Interviewer: The target is a TIGR04076 family protein: MKKVKITVMRKACYEDLISKYENPIEHACDVEEGKVYIANGWNRPENFCESAWSTISPFVLALSCGGEDIYDGWMKNKKSAMISCNDGFRPVSFLIEAIDK

The starting nanobody, numbered sequentially along its chain, is: QVQLVESGGGLVQAGGSLRLSCAASGSSFRVIFKGWYRQAPGKQRELVAAIASNGGTDYADSVKGRFTISRGNAKNTVYLQMNSLSVEDTAVYYCAAFVASKDPDTGRLSFGMYWGQGTQVTVSS

The two are predicted to dock like this:
Amino acid sequence: MKKVKITVMRKACYEDLISKYENPIEHACDVEEGKVYIANGWNRPENFCESAWSTISPFVLALSCGGEDIYDGWMKNKKSAMISCNDGFRPVSFLIEAIDK
Amino acid sequence: QVQLVESGGGLVQAGGSLRLSCAASGSSFRVIFKGWYRQAPGKQRELVAAIASNGGTDYADSVKGRFTISRGNAKNTVYLQMNSLSVEDTAVYYCAAFVASKDPDTGRLSFGMYWGQGTQVTVSS
Repeated sequence: MKKVKITVMRKACYEDLISKYENPIEHACDVEEGKVYIANGWNRPENFCESAWSTISPFVLALSCGGEDIYDGWMKNKKSAMISCNDGFRPVSFLIEAIDK
Repeated sequence: QVQLVESGGGLVQAGGSLRLSCAASGSSFRVIFKGWYRQAPGKQRELVAAIASNGGTDYADSVKGRFTISRGNAKNTVYLQMNSLSVEDTAVYYCAAFVASKDPDTGRLSFGMYWGQGTQVTVSS
């Protein structure tokens, strides 16, 4: 089993969609770009967003099992994936990389 | 479309063994991994074991040393050998596959998680 590093790469904000379609919310996701999480197999890292986990976890599992080239050559690093969370107003992009240990 | 069919569930005494199998069918997809999940009464569905297309495996801690995931000679079949069963292993067991499909026009990949209908495993004391 390989450890998998999850890095918050980019936060987007679609203000036009938010103003038109979203009711006021108490707070948006406050994760910071550059934040790193380490996943051990299927286990969701402490404080990692559950909604994002539902989207990225199959890729995390695939890499933790030693899988590579999930994207059939699309990724420059064969042991990685780039996946966003499922928030259509403020999506967060995660770089997911298999690492040793 | 990917279709998954489980078999091999049933009633078994504690300490016993069962072998589950899952046959996958369909076209125009590449399997990234296959796995077994389970859902006990009153609990959430949890991973039991997974096997990547390159043969690498992962297991839930609760089943390590007792369960073994493997592939058959036909690459479309995956097995779960369950030994030393206890009442805590009672659950519906689901086969799952995570697959990639390539759009023939654009070359873009799409990904999907597919599930079987489940097979009941009941361990009696």

Designer: All structures and outcomes here come from computation, and none from laboratory measurement.

Interviewer: The first trial pairs Asn54His in CDR2 with Leu109Trp in CDR3. What happens?

Designer: Computed binding goes down. In the starting nanobody, Asn54 hydrogen-bonds to the backbone of target Gly66, and Leu109 rests against target Tyr71 and Asp72. The bulkier replacements may fit poorly, but the variant has no reliable predicted placement, and neither edit can be blamed alone. The start remains the parent sequence.

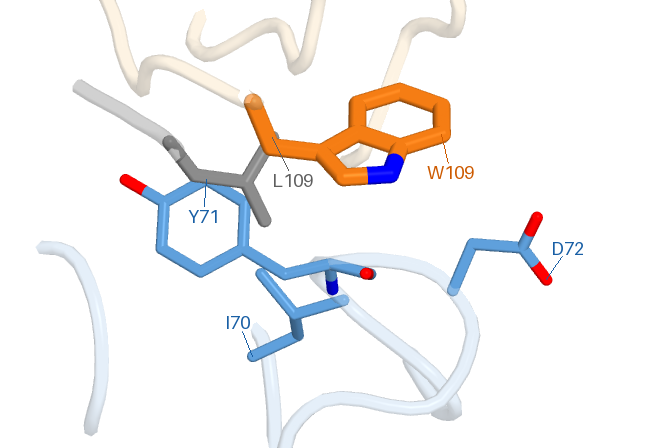
Leu109Trp is shown near target Ile70, Tyr71 and Asp72, with the old side chain gray, the new one orange and target residues blue. These views use one predicted model apiece and draw its polar contacts as dashes; the text follows the consensus of the predictions, so the two can differ.

Interviewer: What about Ala100Gln in CDR3?

Designer: Computed binding goes up, and the edit joins the parent sequence. Alanine has no consistent contact, whereas glutamine hydrogen-bonds to target Asp72 and the backbone of target Ile70. Its longer reach and amide tip probably suit this polar stretch of loop. Binder Arg30 also trades its backbone bond from target Ile70 to Glu68 and gains a salt bridge with Asp72, while binder Asp58 gains contact with target Trp42.

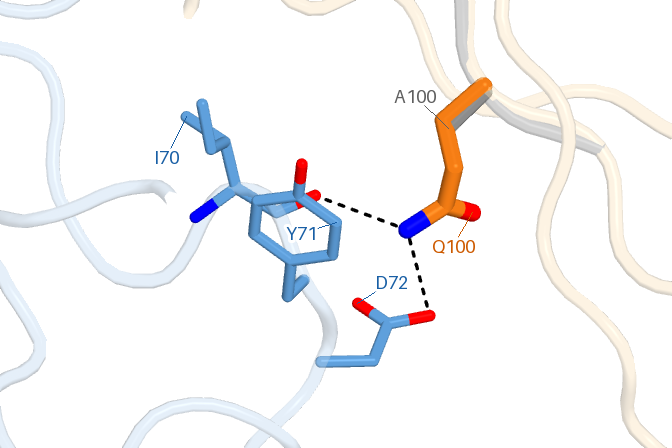
Ala100Gln is shown with target Ile70, Tyr71 and Asp72.

Interviewer: How does Phe111Gly, also in CDR3, fare?

Designer: Computed binding drops sharply. The phenylalanine ring sits against target Phe59, Ile70 and Tyr71, a hydrophobic patch spanning a helix and a loop. Glycine has no side chain to cover that patch, which may be why the variant cannot be placed with confidence.

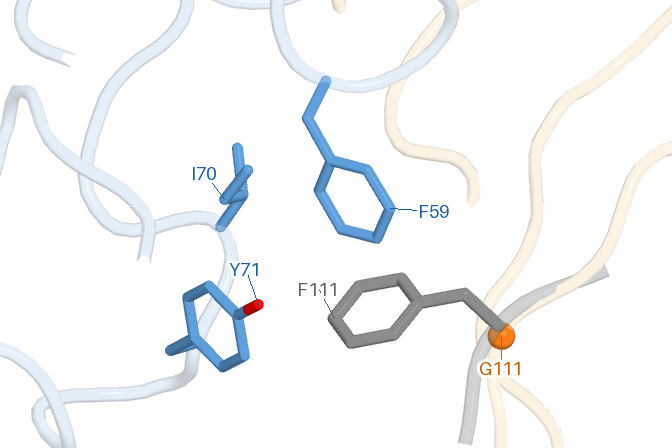
Phe111Gly, overlaid on the earlier design's pose, is shown with target Phe59, Ile70 and Tyr71.

Interviewer: And Tyr59Phe in CDR2 together with Phe98Tyr in CDR3?

Designer: That pair sends computed binding far down. Binder Tyr59 only grazes target Trp42, while binder Phe98 lies against Pro58 and Phe59 of the target helix. An added hydroxyl could be unwelcome on that nonpolar surface, but the variant's position is uncertain and the two effects cannot be separated.

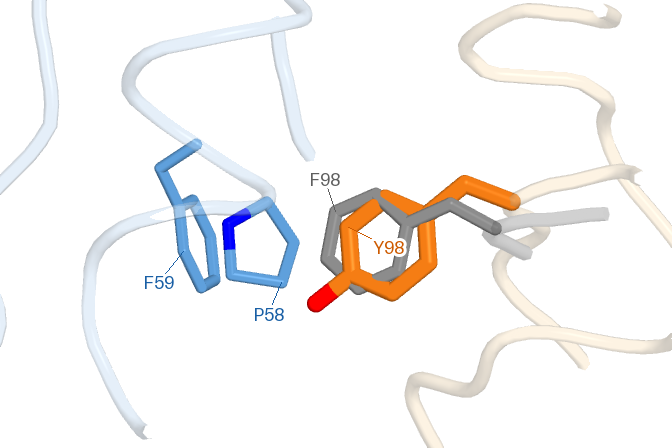
Phe98Tyr is shown with target Pro58 and Phe59.

Interviewer: Suppose Tyr59Phe comes with Phe111Tyr instead?

Designer: Again, computed binding falls steeply. The binder loses a hydroxyl near target Trp42 and gains one on the ring that meets target Phe59, Ile70 and Tyr71. Burying a polar group there may be costly, though no dependable structure emerges and this trial isolates neither edit.

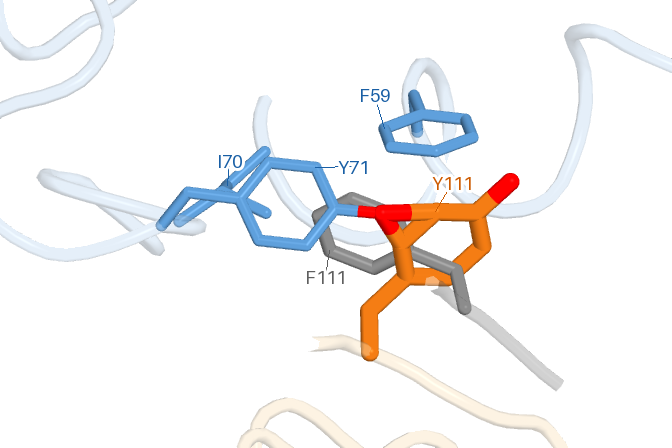
Phe111Tyr is shown with target Phe59, Ile70 and Tyr71.

Interviewer: What do Gln100Val and Phe111Leu do together in CDR3?

Designer: They take computed binding down a long way. Valine cannot make glutamine's side-chain hydrogen bonds to target Ile70 and Asp72. Leucine is hydrophobic, but lacks the flat ring that phenylalanine offers target Phe59, Ile70 and Tyr71. Either loss could matter, and the modelled complex is too uncertain to say which.

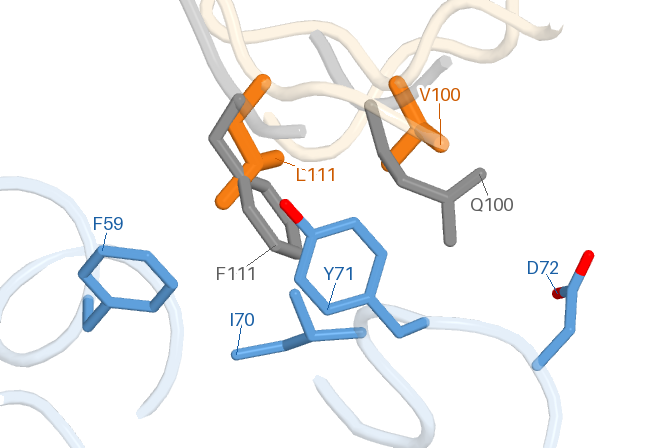
Phe111Leu and Gln100Val are shown with target Phe59, Ile70, Tyr71 and Asp72.

Interviewer: How about Ala52Val with Thr57Ala, both in CDR2?

Designer: Computed binding rises, and both edits enter the parent sequence. Binder Ala52 reaches only target Cys65, but the branched valine also meets Ala62 and Gly67, plausibly filling space where the target helix ends. Binder position 57 just brushes Cys65 before and after. The contacts point to valine, although this trial alone cannot assign the credit.

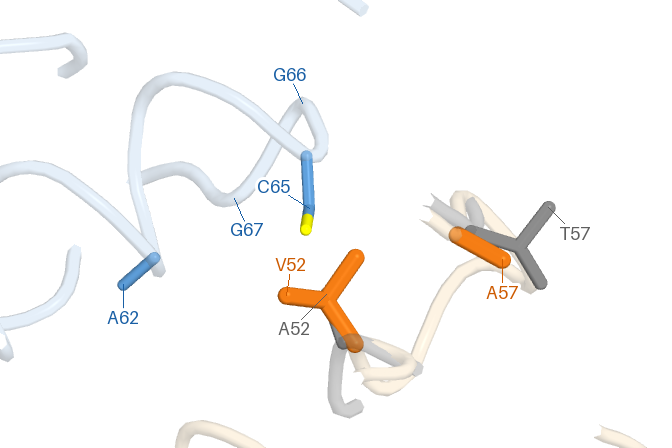
Ala52Val and Thr57Ala are shown with target Ala62, Cys65, Gly66 and Gly67.

Interviewer: Staying in CDR2, what does Gly56Glu do?

Designer: It lowers computed binding. Glutamate presses against target Cys65, which glycine hardly reaches, and binder Arg108 gains contact with target Trp74. However, binder Val52 loses target Ala62 and Gly67. The new side chain may make its contact at the expense of a better fit nearby.

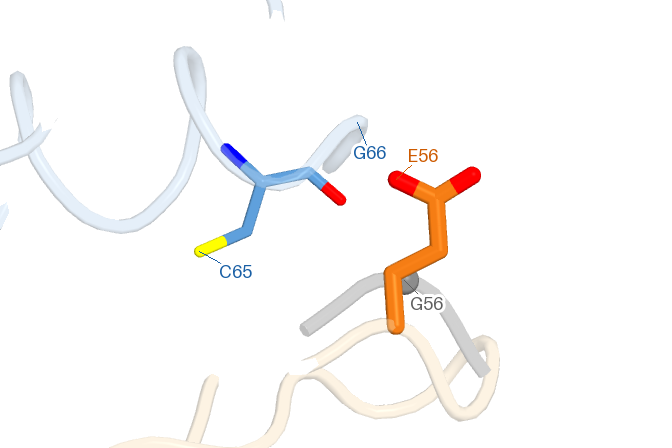
Gly56Glu is shown with target Cys65 and Gly66.

Interviewer: What comes of Val52Ala in CDR2 plus Met113Phe in CDR3?

Designer: Computed binding goes down heavily. Alanine keeps target Cys65 but gives up Ala62 and Gly67. Binder Met113 leans on target Pro58, whereas phenylalanine finds no lasting contact, perhaps because a rigid ring cannot follow the flexible methionine's path. Both edits thus remove contact with the target helix.

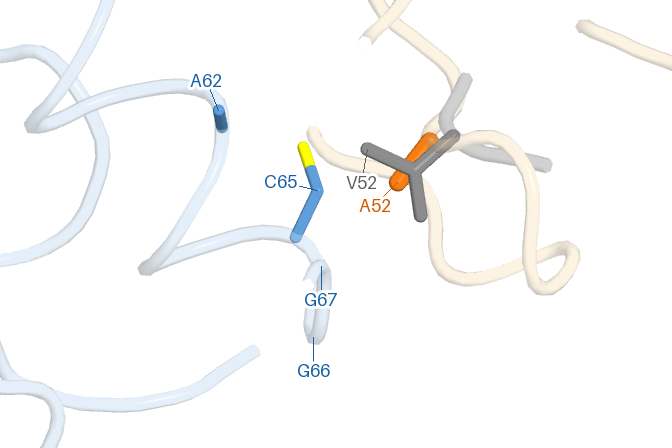
Val52Ala is shown with target Ala62, Cys65, Gly66 and Gly67.

Interviewer: And Phe111Tyr on its own?

Designer: There is a large fall in computed binding. Tyrosine still meets target Phe59 and Tyr71, but exchanges packing against Ile70 for a hydrogen bond to its backbone. Binder Leu109 also loses the contact it has with target Trp74 in the parent sequence. The hydroxyl alone is enough to do harm, so the new bond apparently does not repay the disturbed packing.

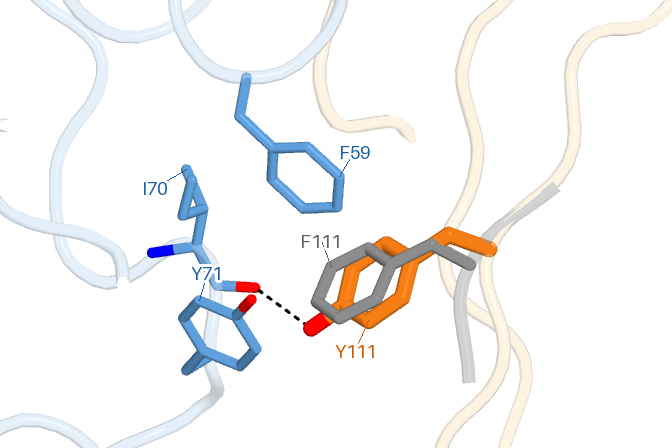
Phe111Tyr is shown beside target Phe59, Ile70 and Tyr71.

Interviewer: What about Val52Ala by itself?

Designer: Computed binding goes down. Contact again shrinks from target Ala62, Cys65 and Gly67 to Cys65 alone. This isolates a benefit from valine, probably through its two extra methyl groups. The drop is smaller than when Met113Phe accompanies the edit, suggesting that replacing binder Met113 carries its own cost.

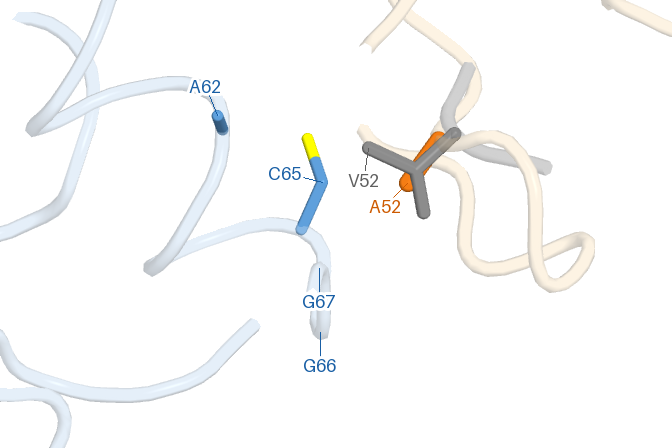
Val52Ala is shown beside target Ala62, Cys65, Gly66 and Gly67.

Interviewer: In CDR1, how does Phe33Trp compare?

Designer: Computed binding holds about level. Both rings cover Pro58, Leu61 and Ala62 on the target helix, and tryptophan adds a hydrogen bond to the Pro58 backbone. There seems to be room for a larger aromatic, but the bond brings no clear gain, so the parent sequence keeps Phe33.

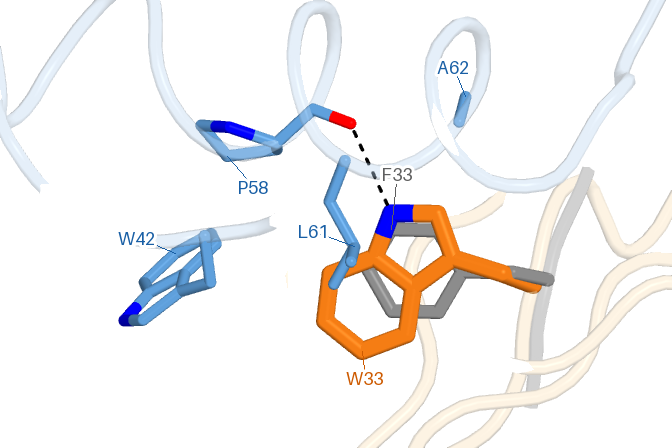
Phe33Trp is shown with target Trp42, Pro58, Leu61 and Ala62.

Interviewer: What is the effect of Phe98Lys in CDR3?

Designer: Computed binding plunges. The ring that lies against target Pro58 and Phe59 becomes a flexible chain with a positive charge. That is probably a poor match for a nonpolar surface, although the prediction offers no trustworthy arrangement in which to inspect the lysine.

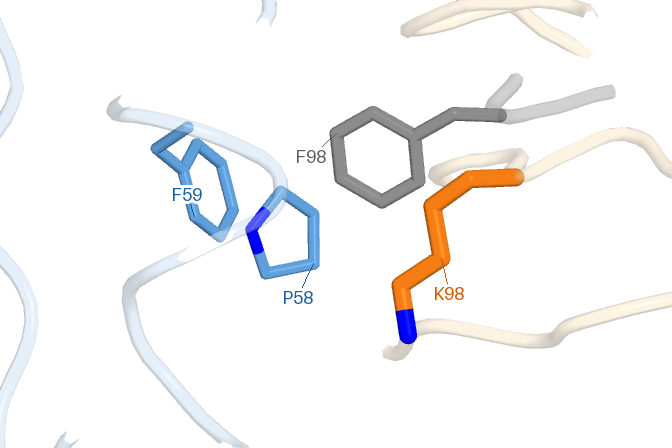
Phe98Lys is shown with target Pro58 and Phe59.

Interviewer: And Leu109Gln, in the same loop?

Designer: Computed binding declines. Leucine nestles against target Tyr71 and Trp74, while glutamine only skims Tyr71 and Asp72. Two hydrogen bonds to the target backbone also disappear, from binder Arg30 to Glu68 and from binder Gln100 to Ile70. A hydrophobic side chain here may help hold those polar partners in register.

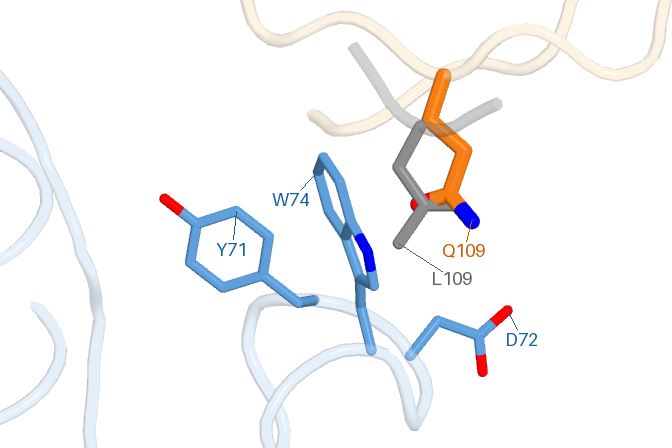
Leu109Gln is shown with target Tyr71, Asp72 and Trp74.

Interviewer: What happens with Ile32Tyr in CDR1?

Designer: Computed binding goes far down. Binder Ile32 makes a hydrophobic contact with target Ile70. The longer, polar-tipped tyrosine might crowd that target loop, but this remains an inference because the variant settles into no convincing position.

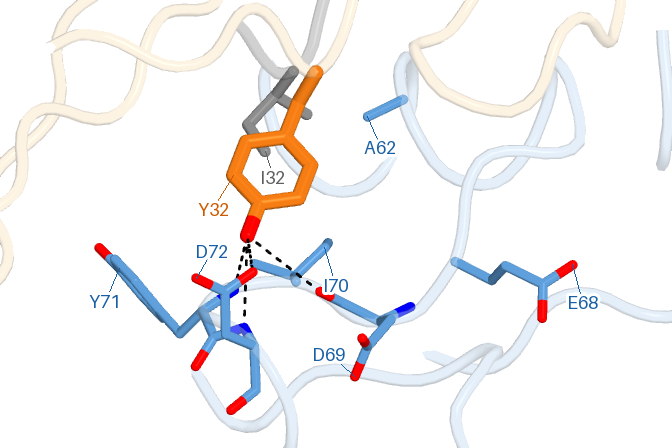
Ile32Tyr is shown with target Ala62, Glu68, Asp69, Ile70, Tyr71 and Asp72.

Interviewer: How do Asn54Asp and Gly56His fare together in CDR2?

Designer: They bring computed binding down. Asparagine's hydrogen bond to the backbone of target Gly66 gives way to a faint contact, possibly because aspartate lacks the amide donor. Histidine, like glycine, scarcely meets target Cys65. Binder Lys102 also loses its salt bridge with target Asp72. Each edit's share is unresolved.

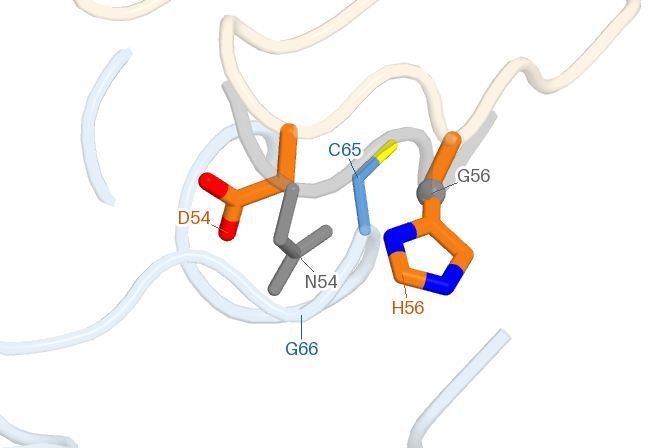
Asn54Asp and Gly56His are shown with target Cys65 and Gly66.

Interviewer: What does Asp58Gly in CDR2 do?

Designer: Computed binding goes up, and the parent sequence takes the edit. Aspartate rests against target Met1, whereas glycine only brushes Met1, Trp42 and Cys65. These contacts do not explain the gain. Removing a charge from the interface or freeing the backbone might help, but neither is established.

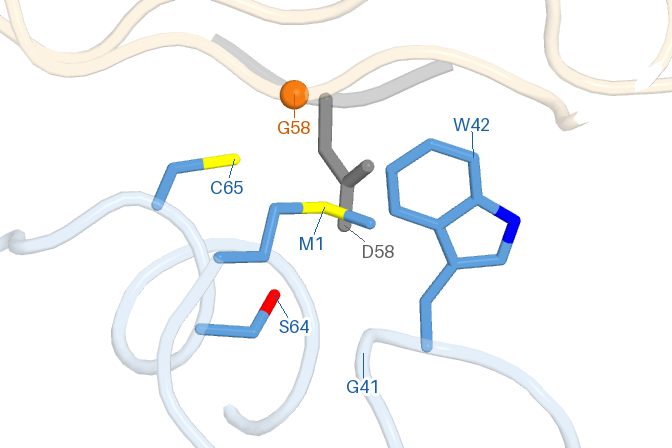
Asp58Gly is shown with target Met1, Gly41, Trp42, Ser64 and Cys65.

Interviewer: Which design comes out best overall?

Designer: The one carrying Ala52Val, Thr57Ala, Asp58Gly and Ala100Gln. Its computed binding is far above that of the start, and its interface is predicted with moderate confidence.

Its sequence is: QVQLVESGGGLVQAGGSLRLSCAASGSSFRVIFKGWYRQAPGKQRELVAAIVSNGGAGYADSVKGRFTISRGNAKNTVYLQMNSLSVEDTAVYYCAAFVQSKDPDTGRLSFGMYWGQGTQVTVSS

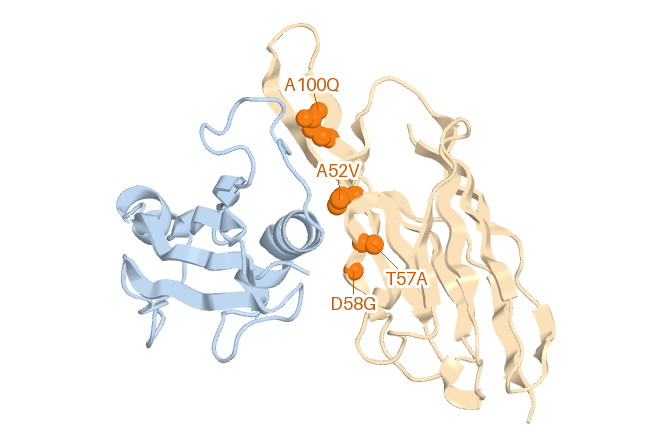
The whole final complex is shown with the target pale blue, the binder pale orange and side chains that differ from the start as orange spheres.

Interviewer: So what does this target want from a binder?

Designer: The predictions favor close hydrophobic cover of its helix and the following loop. In CDR3, that means phenylalanine at 111 against target Phe59, Ile70 and Tyr71, and at 98 against target Pro58 and Phe59, supported by binder Leu109 and Met113. CDR1 contributes Ile32 against target Ile70 and an aromatic at 33, where phenylalanine and tryptophan do about equally well. Binder Val52 covers the helix end better than alanine, and framework Leu47 and CDR2 Ala50, both untested, meet target Leu61.

Around that core, the favored design reaches the target loop with polar groups. Binder Gln100, Asn54 and Arg30 hydrogen-bond to its backbone, and binder Lys102 pairs with target Asp72. Glycine is preferred to glutamate at binder position 56 and to aspartate at 58.

The predictions argue against removing the binder's ring at 111 or adding a hydroxyl to it, and against lysine at 98, glutamine at 109 or tyrosine at 32. They favor an added hydrogen bond or contact only where the existing hydrophobic fit survives.